# Side-chain substitutions in a minibinder against a DUF374 domain-containing protein

The target was a DUF374 domain-containing protein.

Target sequence: MKHLIRNTLRSGWFQRAVGFLAAEYLRLVWLTNRFTFEPPDVYEIVEPQMPAIFAFWHGQHLLTPFIRNKPSYRAKVLISKHRDGEFNAIAAERLGIGTIRGSGDHGGSFHRKGGVGAFREMVQALEDNYNVASTADVPKRARIAGLGIIMLARESGRPIMPFAMVTSRFVRLKNWDSTTINLPFGRGALVGIKEISVPRDADAATMEQARLDLEATLNECMRRAYEIVGRPEACPPPVNSGADSSRAESSGASSG

Starting minibinder: LLEEFIEEYREIMEEYYKEDSKEMKEDFEEYLKETGFKGEEDKEYARMMKEAFKDLYFSNMPYF

Computed backbone of the complex, before any changes:
């Protein structure tokens, strides 16, 4: 049974079917939720600053493709190069979001992979006048902002646009990022508070401050978004990554 | 059946996380050689770059 399931999950036809169904499901959710935008003129504020780096929390990101509400807002998202993750790329493309695979053009390094390639492709997309979308979390550490988006902003010179997009009706999984599957026929909210810029000459301390600012801004966007849809108790709680650094990681060191 | 598919998907994604983390270490070490990072100040910046590349790469592992 496990081998059959794995073979199915890895198949091209399954990936295409799941990608198609996911995109159509998300369209249904989008069309059937009544969205409030805060501020009401958020697009008038953000549009002059495009191309920008749109940032959100992992697990709270399923409806974010619909932030692109005009065809002229070109956008790309980094998608895993692995075949088993192809359905995400298919869904993004069906929703009008371009994809980046992490294989950058690098002289004699035609097949450069991993983080360097992904970073270079994201910088290139911003230079080519595409907005870029990315979760902000440290991998496997939900709601702890990482340095990835901060470094991207510094190197590209483009602002970060933190936002939250939530609905009143959802199913939430018990996993690391509290994956939230939005449901149709409810109320929605999109909240953006401010942009974050990182100077090209930012040092480590300046970059760390920007990371903390991003984390706080994302948490406040999310808190306010859940408040708007009448579900303030549903907001995943913030994590004290910066304020409790003196206590962090003490419990995990003894397992070794 | 659906629970079995979700569990297998999670196992596959965990395997990719491990594989990609190893590949990134090698890729990043190659990047350092190409850029000529040196010294203590370069070491701090290199650590930040390694973390940033990791963060960006894994930002695209959703649970669809």
């Amino acid at each position: 049974m496990k081998h059959l399931i794995r073979n199915t999950l890895r198949s091209g036809w399954f990936q295409r079917a799941v990608g198609f169904l996911a995109a159509e499901y998300l369209r249904l959710v989008w069309l059937t939720n009544r969205f409030t935008f805060e501020p009401p003129d958020v697009y008038e504020i953000v549009e002059p600053q495009m191309p920008a780096i749109f940032a959100f929390w992992h697990g709270q990101h399923l409806l974010t493709p619909f932030i692109r509400n005009k065809p002229s807002y070109r956008a790309k998202v980094l998608i895993s190069k692995h075949r088993d993750g192809e359905f995400n790329a298919i869904a993004a493309e069906r929703l009008g979001i371009g994809t980046i695979r992490g294989s950058g053009d690098h002289g004699g390094s035609f097949h450069r992979k991993g983080g360097v390639g992904a970073f270079r492709e994201m910088v290139q997309a911003l230079e080519d006048n595409y907005n870029v979308a990315s979760t902000a979390d440290v991998p496997k550490r939900a709601r702890i902002a990482g340095l990835g988006i901060i470094m991207l902003a510094r190197e590209s010179g483009r602002p970060i646009m933190p936002f939250a997009m939530v609905t009143s009706r959802f199913v939430r999984l018990k996993n690391w990022d509290s994956t939230t599957i939005n449901l149709p026929f409810g109320r929605g909210a999109l909240v953006g508070i401010k942009e974050i810029s990182v100077p090209r000459d930012a040092d480590a301390a300046t970059m760390e401050q920007a990371r903390l600012d991003l984390e706080a801004t994302l948490n406040e966007c999310m808190r306010r978004a859940y408040e708007i849809v009448g579900r303030p108790e549903a907001c995943p709680p913030p994590v004290n990554s910066g304020a409790d650094s003196s206590r962090a990681e003490s419990s995990g060191a003894s397992s070794g | 059946l659906l629970e079995e598919f979700i569990e297998e998907y999670r196992e596959i994604m965990e395997e990719y996380y491990k594989e990609d983390s190893k590949e990134m270490k090698e890729d990043f070490e190659e990047y350092l050689k190409e850029t000529g990072f040196k010294g203590e100040e370069d070491k701090e910046y290199a650590r930040m770059m390694k973390e940033a590349f990791k963060d960006l790469y894994f930002s695209n592992m959703p649970y669809f």

All structures and rankings here came from computed predictions of the interface, and no affinity was measured.

## Round 1: D27→Q

In the binder's first helix, D27 formed a salt bridge and a backbone hydrogen bond with target R112 and lay against V116. The D27→Q variant ranked lower than the starting design, which remained the parent. No reliable pose emerged, so the lost charge pair was only a possible cause.

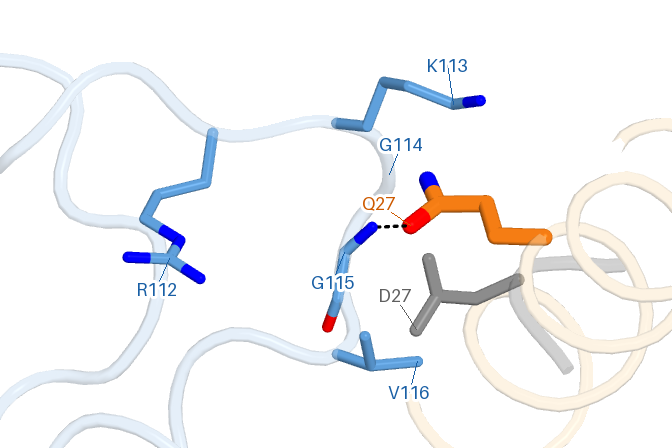
D27→Q beside target R112 to V116, with the old side chain gray, the new one orange and target residues blue. Here and below, any dashes link polar atoms that lie close in one sampled model; some don't hold up in repeat predictions, and the text doesn't count them.

## Round 2: E8→Q

E8, earlier in that helix, rested against target K2, I5, R6 and L9 and paired ionically with R6. E8→Q scored level with the parent and was not kept. Glutamine touched only K2 and I5, suggesting that the salt bridge was dispensable when a similarly shaped polar residue stood in.

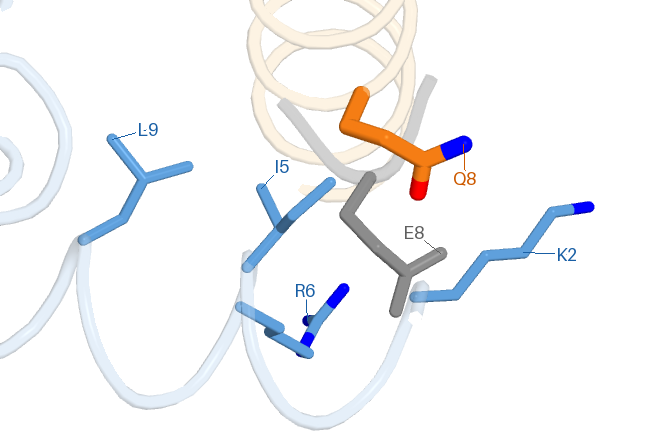
E8→Q with target K2, I5, R6 and L9.

## Round 3: Y17→I

Y17 of the binder's first helix only grazed target P139. With Y17→I the ranking was essentially unchanged, and the parent stayed. Isoleucine made no lasting target contact, so the ring had probably contributed little in this pose.

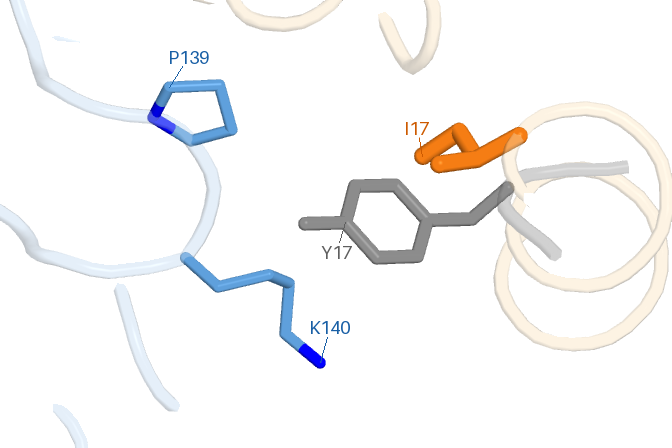
Y17→I near target P139 and K140.

## Round 4: Y57→K

In the binder's second helix, Y57 lay over target G114 and G115. Y57→K proved inferior by the score and was dropped. The complex could not be modelled with confidence. Glycines leave backbone exposed, which a flat ring may cover better than a flexible, charged chain.

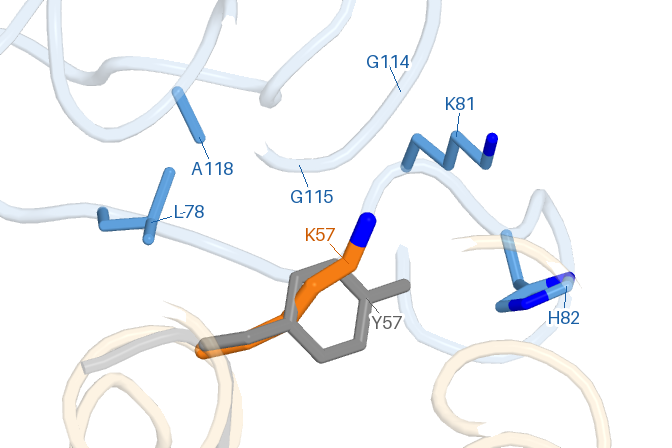
Y57→K among target L78, K81, H82, G114, G115 and A118.

## Round 5: Y16→F

The binder's first-helix Y16 touched target H82 and D84 and hydrogen-bonded to the latter. Y16→F ranked alongside the parent without replacing it. Phenylalanine kept both packing partners but lacked the hydroxyl, whose hydrogen bond therefore seemed expendable.

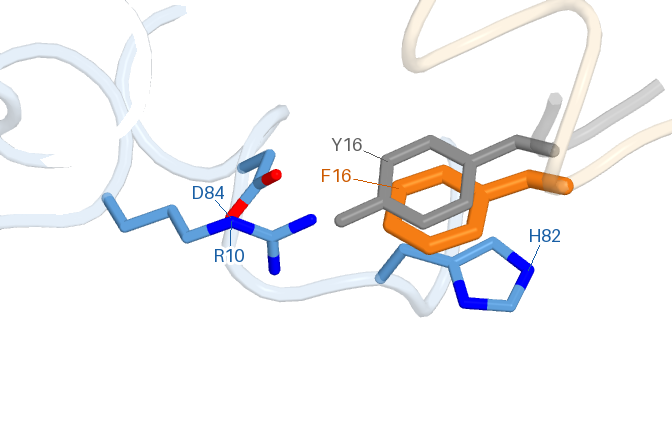
Y16→F with target R10, H82 and D84.

## Round 6: G36→D

G36, in the loop joining the binder's helices, had no persistent contact with the target. G36→D was superior by the score and became the parent. Aspartate also stayed clear of the target. Elsewhere, binder Y63 reached target K140, while binder I12 and F64 left target D84 and F87, respectively. These contacts did not explain the gain, though an effect on the loop's conformation was conceivable.

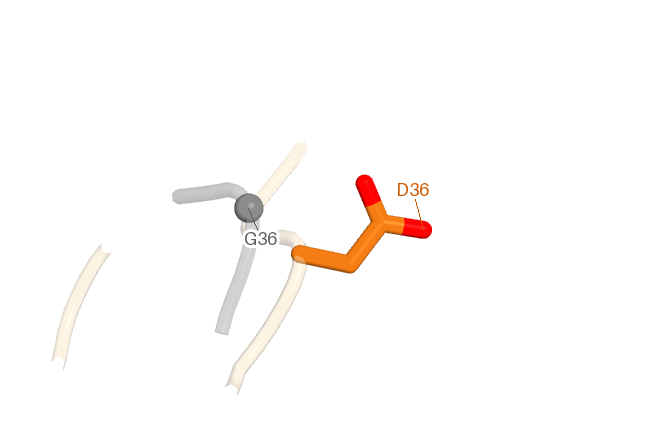
G36→D, with no target residue near enough to be drawn.

## Round 7: Y45→R

Y45, in the binder's second helix, leaned against target M151 and R154 and hydrogen-bonded to E155. Y45→R ranked far higher and was carried forward with D36. Arginine gave up the packing but formed a salt bridge with E155, whose carboxylate plausibly preferred a positive partner to a hydroxyl.

The first helix also found new contacts: binder E23, F28 and Y31 met target F110, V116 and K113, respectively, while binder D27 left V116. The gain may thus have extended beyond the salt bridge itself.

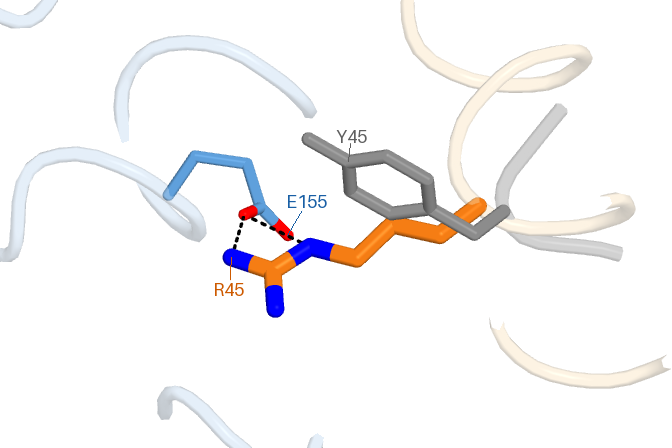
Y45→R beside target E155, with the old binder laid onto the new pose.

## Round 8: D27→N

In the new parent, binder D27 merely brushed target S109, H111 and G114. D27→N made no appreciable difference to the score and was not adopted. Asparagine hydrogen-bonded to the backbone of target H111. The charge appeared unnecessary here, although glutamine's result in round 1 was not directly comparable, since that parent had a salt bridge to lose.

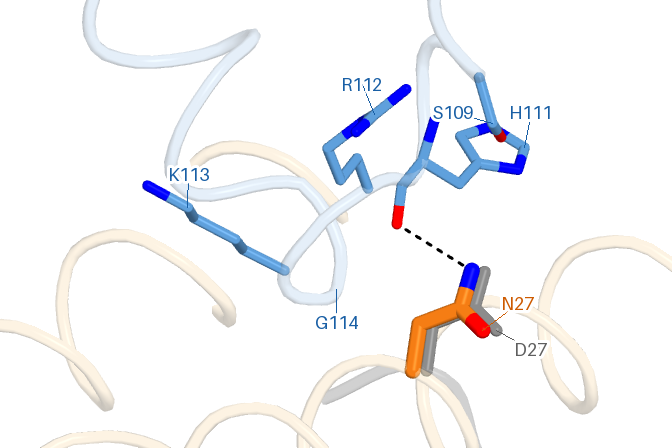
D27→N with target S109 and H111 to G114.

## Round 9: D55→E

D55, in the binder's second helix, sat against target G148 and hydrogen-bonded to its backbone. D55→E was far inferior by the score and was discarded. Glutamate bonded to the backbone of target L147 and G148 and touched V138, P139 and G146, but binder E14 and Y17 lost hold of target K140. The longer side chain may have gained local contacts at the expense of the wider fit.

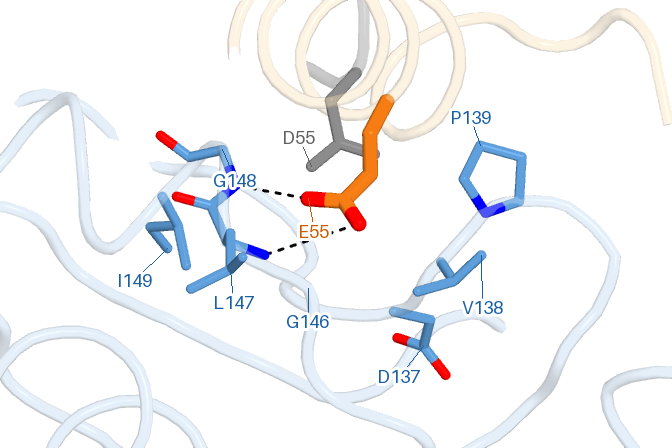
D55→E among target D137 to P139 and G146 to I149.

## Round 10: Y63→R

In the binder's C-terminal tail, Y63 lay against target K140 and W176. The parent was retained, as Y63→R ranked lower. Arginine kept W176 but lost K140, perhaps because a positive side chain was a poorer neighbor for lysine than an aromatic ring. Binder R45 also came close to the like charge of target R154.

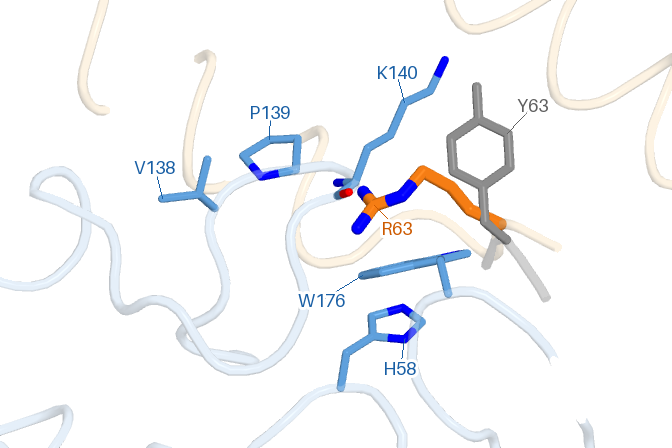
Y63→R with target H58, V138 to K140 and W176.

## Round 11: K54→P

K54 belonged to the binder's second helix and made no steady target contact. K54→P ranked far below the parent and was set aside. Proline made none either, but the pose moved, and binder Y17, E23 and Y31 lost target contacts. Lacking a backbone amide hydrogen, proline probably distorted the helix that presented binder D55, L56 and Y57.

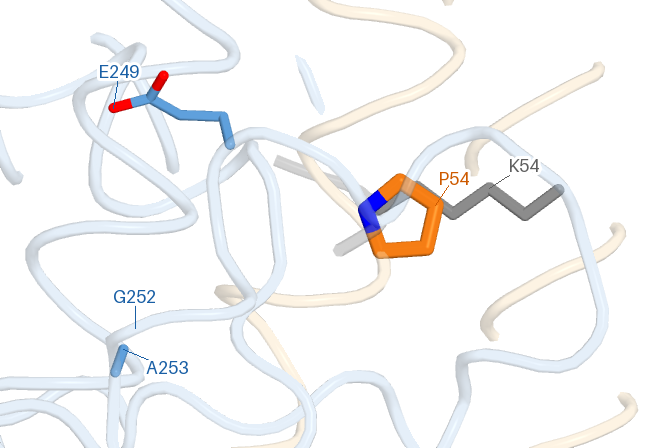
K54→P near target E249, G252 and A253.

## Round 12: E4→L

Near the binder's N-terminus, E4 made only glancing contact with target M1 and I5. E4→L was comparable by the score, leaving the parent in place. Leucine settled against I5, but a hydrophobic contact at this edge apparently added little.

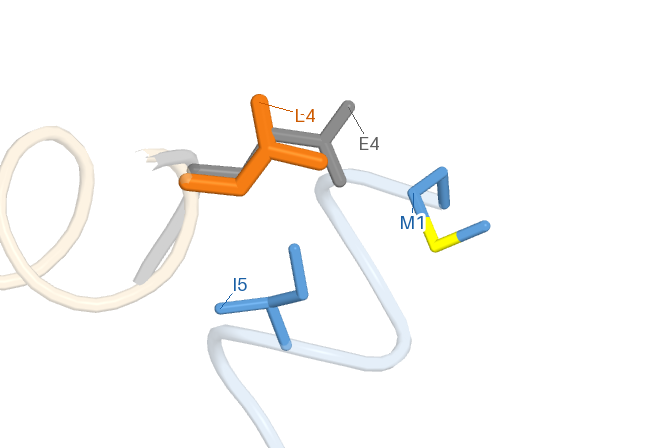
E4→L with target M1 and I5.

## Round 13: S59→E

S59, near the end of the binder's second helix, hydrogen-bonded to the side chain of target T135 and the backbone of T135 and D137. S59→E was markedly inferior by the score and was not retained. Glutamate held no steady contact, and the binder shifted position. It was probably too long for this close network, and its charge may have been unwelcome beside target D137.

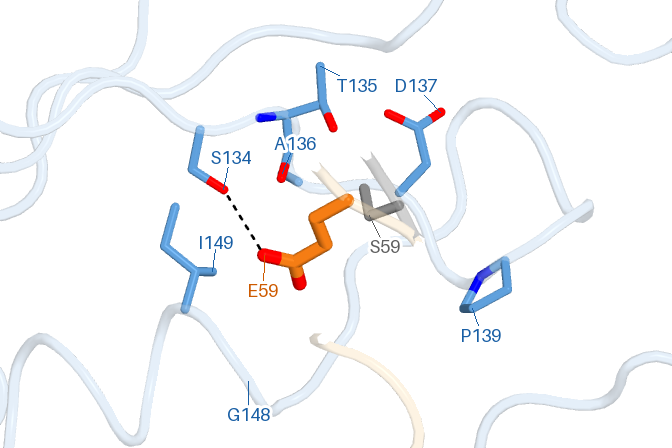
S59→E among target S134 to D137, P139, G148 and I149.

## Round 14: E8→L

Binder E8 still met target K2, I5, R6 and L9, with its salt bridge to R6. E8→L ranked lower, so the parent stood. Leucine touched only K2 and I5, while binder F5 lost target I5 and T8, and binder I12 lost target L9. Since glutamine had shed the salt bridge harmlessly in an earlier parent, the disturbed neighboring packing seemed the likelier cause.

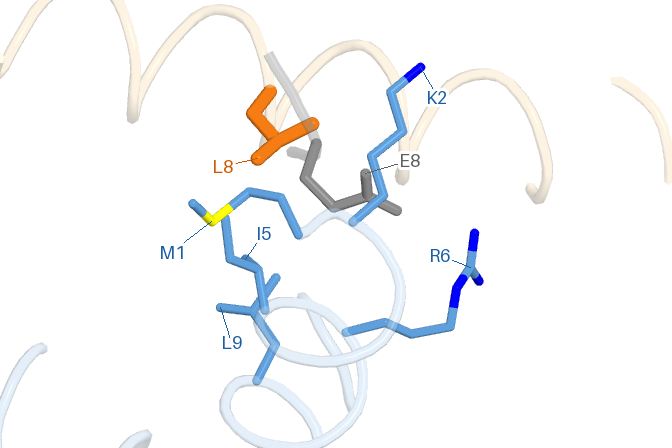
E8→L with target M1, K2, I5, R6 and L9.

## Round 15: Y57→Q

Binder Y57 now nestled among target L78, S80, G102 and F110 and hydrogen-bonded to the backbone of K81. Y57→Q ranked much lower and was abandoned. As with lysine, no dependable pose was obtained. Together, the substitutions suggested that a flexible polar chain, charged or neutral, could not replace the ring's broad surface.

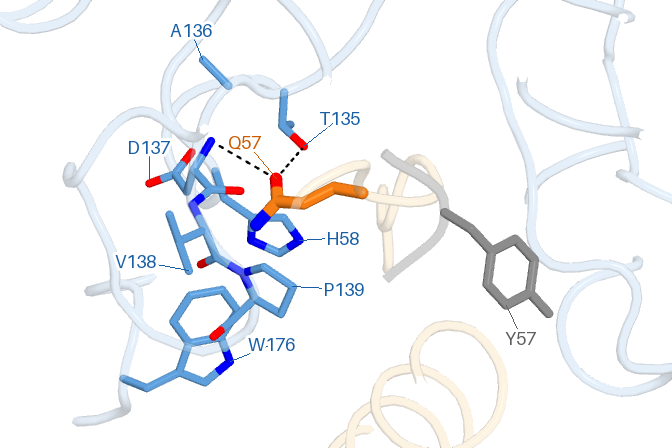
Y57→Q with target H58, T135 to P139 and W176.

## Round 16: Y31→K

Late in the binder's first helix, Y31 rested against target K113 and V116. Y31→K was far inferior by the score, and the parent was kept. The variant's placement was too uncertain to assign contacts. Lysine may have both removed aromatic packing and brought a positive charge into a basic stretch of the target.

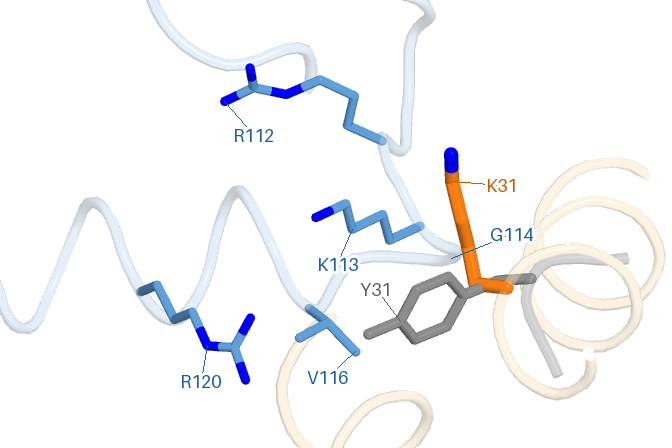
Y31→K near target R112 to G114, V116 and R120, with the variant laid onto the parent's pose.

## Round 17: E8→R

E8→R reversed the charge of the binder residue that paired with target R6 and touched K2, I5 and L9. The variant ranked below the parent and was dropped. Arginine contacted only I5, binder F5 again lost target I5 and T8, and binder E11 lost its salt bridge to target K2. Repulsion from K2 and R6 may have contributed, but disrupted F5 packing was the feature shared with leucine.

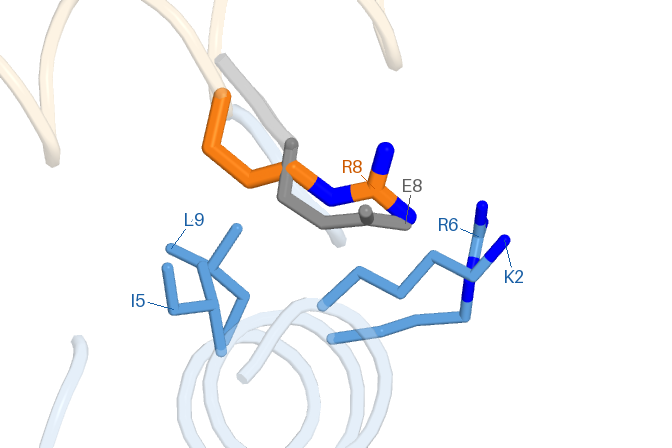
E8→R with target K2, I5, R6 and L9.

## Round 18: D55→N

D55→N neutralized the binder aspartate that lay against target G148 and bonded to its backbone. It ranked far lower and was not kept. Asparagine still touched G148 and bonded to the backbone of both L147 and G148, although binder E23 and Y57 lost target F110. Taken with round 9, this suggested a need for both aspartate's length and its charge, plausibly because a short carboxylate suits the backbone amides exposed where a target helix begins.

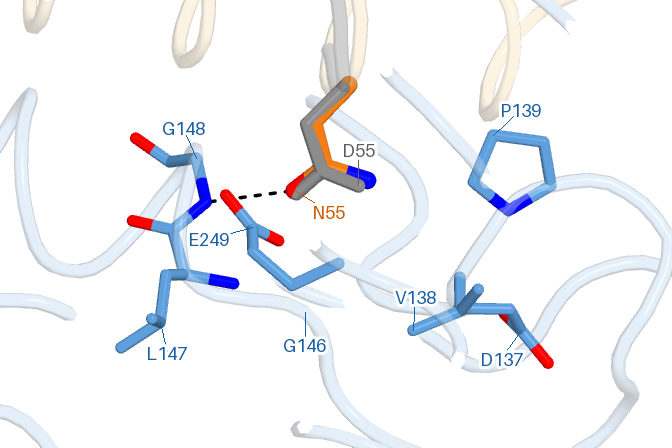
D55→N among target D137 to P139, G146 to G148 and E249.

## The resulting design and the target's preferences

The best design carried G36→D/Y45→R. It ranked far higher than the starting design, and its interface was predicted with confidence.

Final sequence: LLEEFIEEYREIMEEYYKEDSKEMKEDFEEYLKETDFKGEEDKERARMMKEAFKDLYFSNMPYF

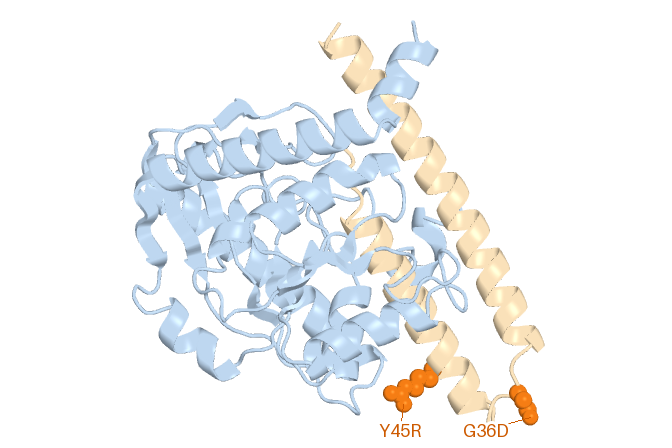
The whole final complex, with the target pale blue, the binder pale orange and side chains differing from the start as orange spheres.

The predictions favored a second binder helix with arginine at 45 opposite target E155, aspartate at 55 against the G148 backbone, tyrosine at 57 near L78 and F110, and a small hydrogen-bonding serine at 59 beside T135 and D137. In the model, binder M48, M49, A52, F53 and L56 also covered a hydrophobic patch around target F119 and M151, although these positions were never varied.

Elsewhere, the predictions favored tyrosine at binder position 31 against target K113 and V116, and at 63 against K140 and W176. Glutamate or glutamine suited binder position 8, and aspartate was preferred to glycine at 36 for unresolved reasons. Leucine at 4, phenylalanine at 16, isoleucine at 17 and asparagine at 27 were tolerated in the parents tested.

The predictions argued against proline at binder position 54, lengthening or neutralizing D55, glutamate at 59, leucine or arginine at 8, and flexible polar or basic side chains in place of Y31, Y57 or Y63.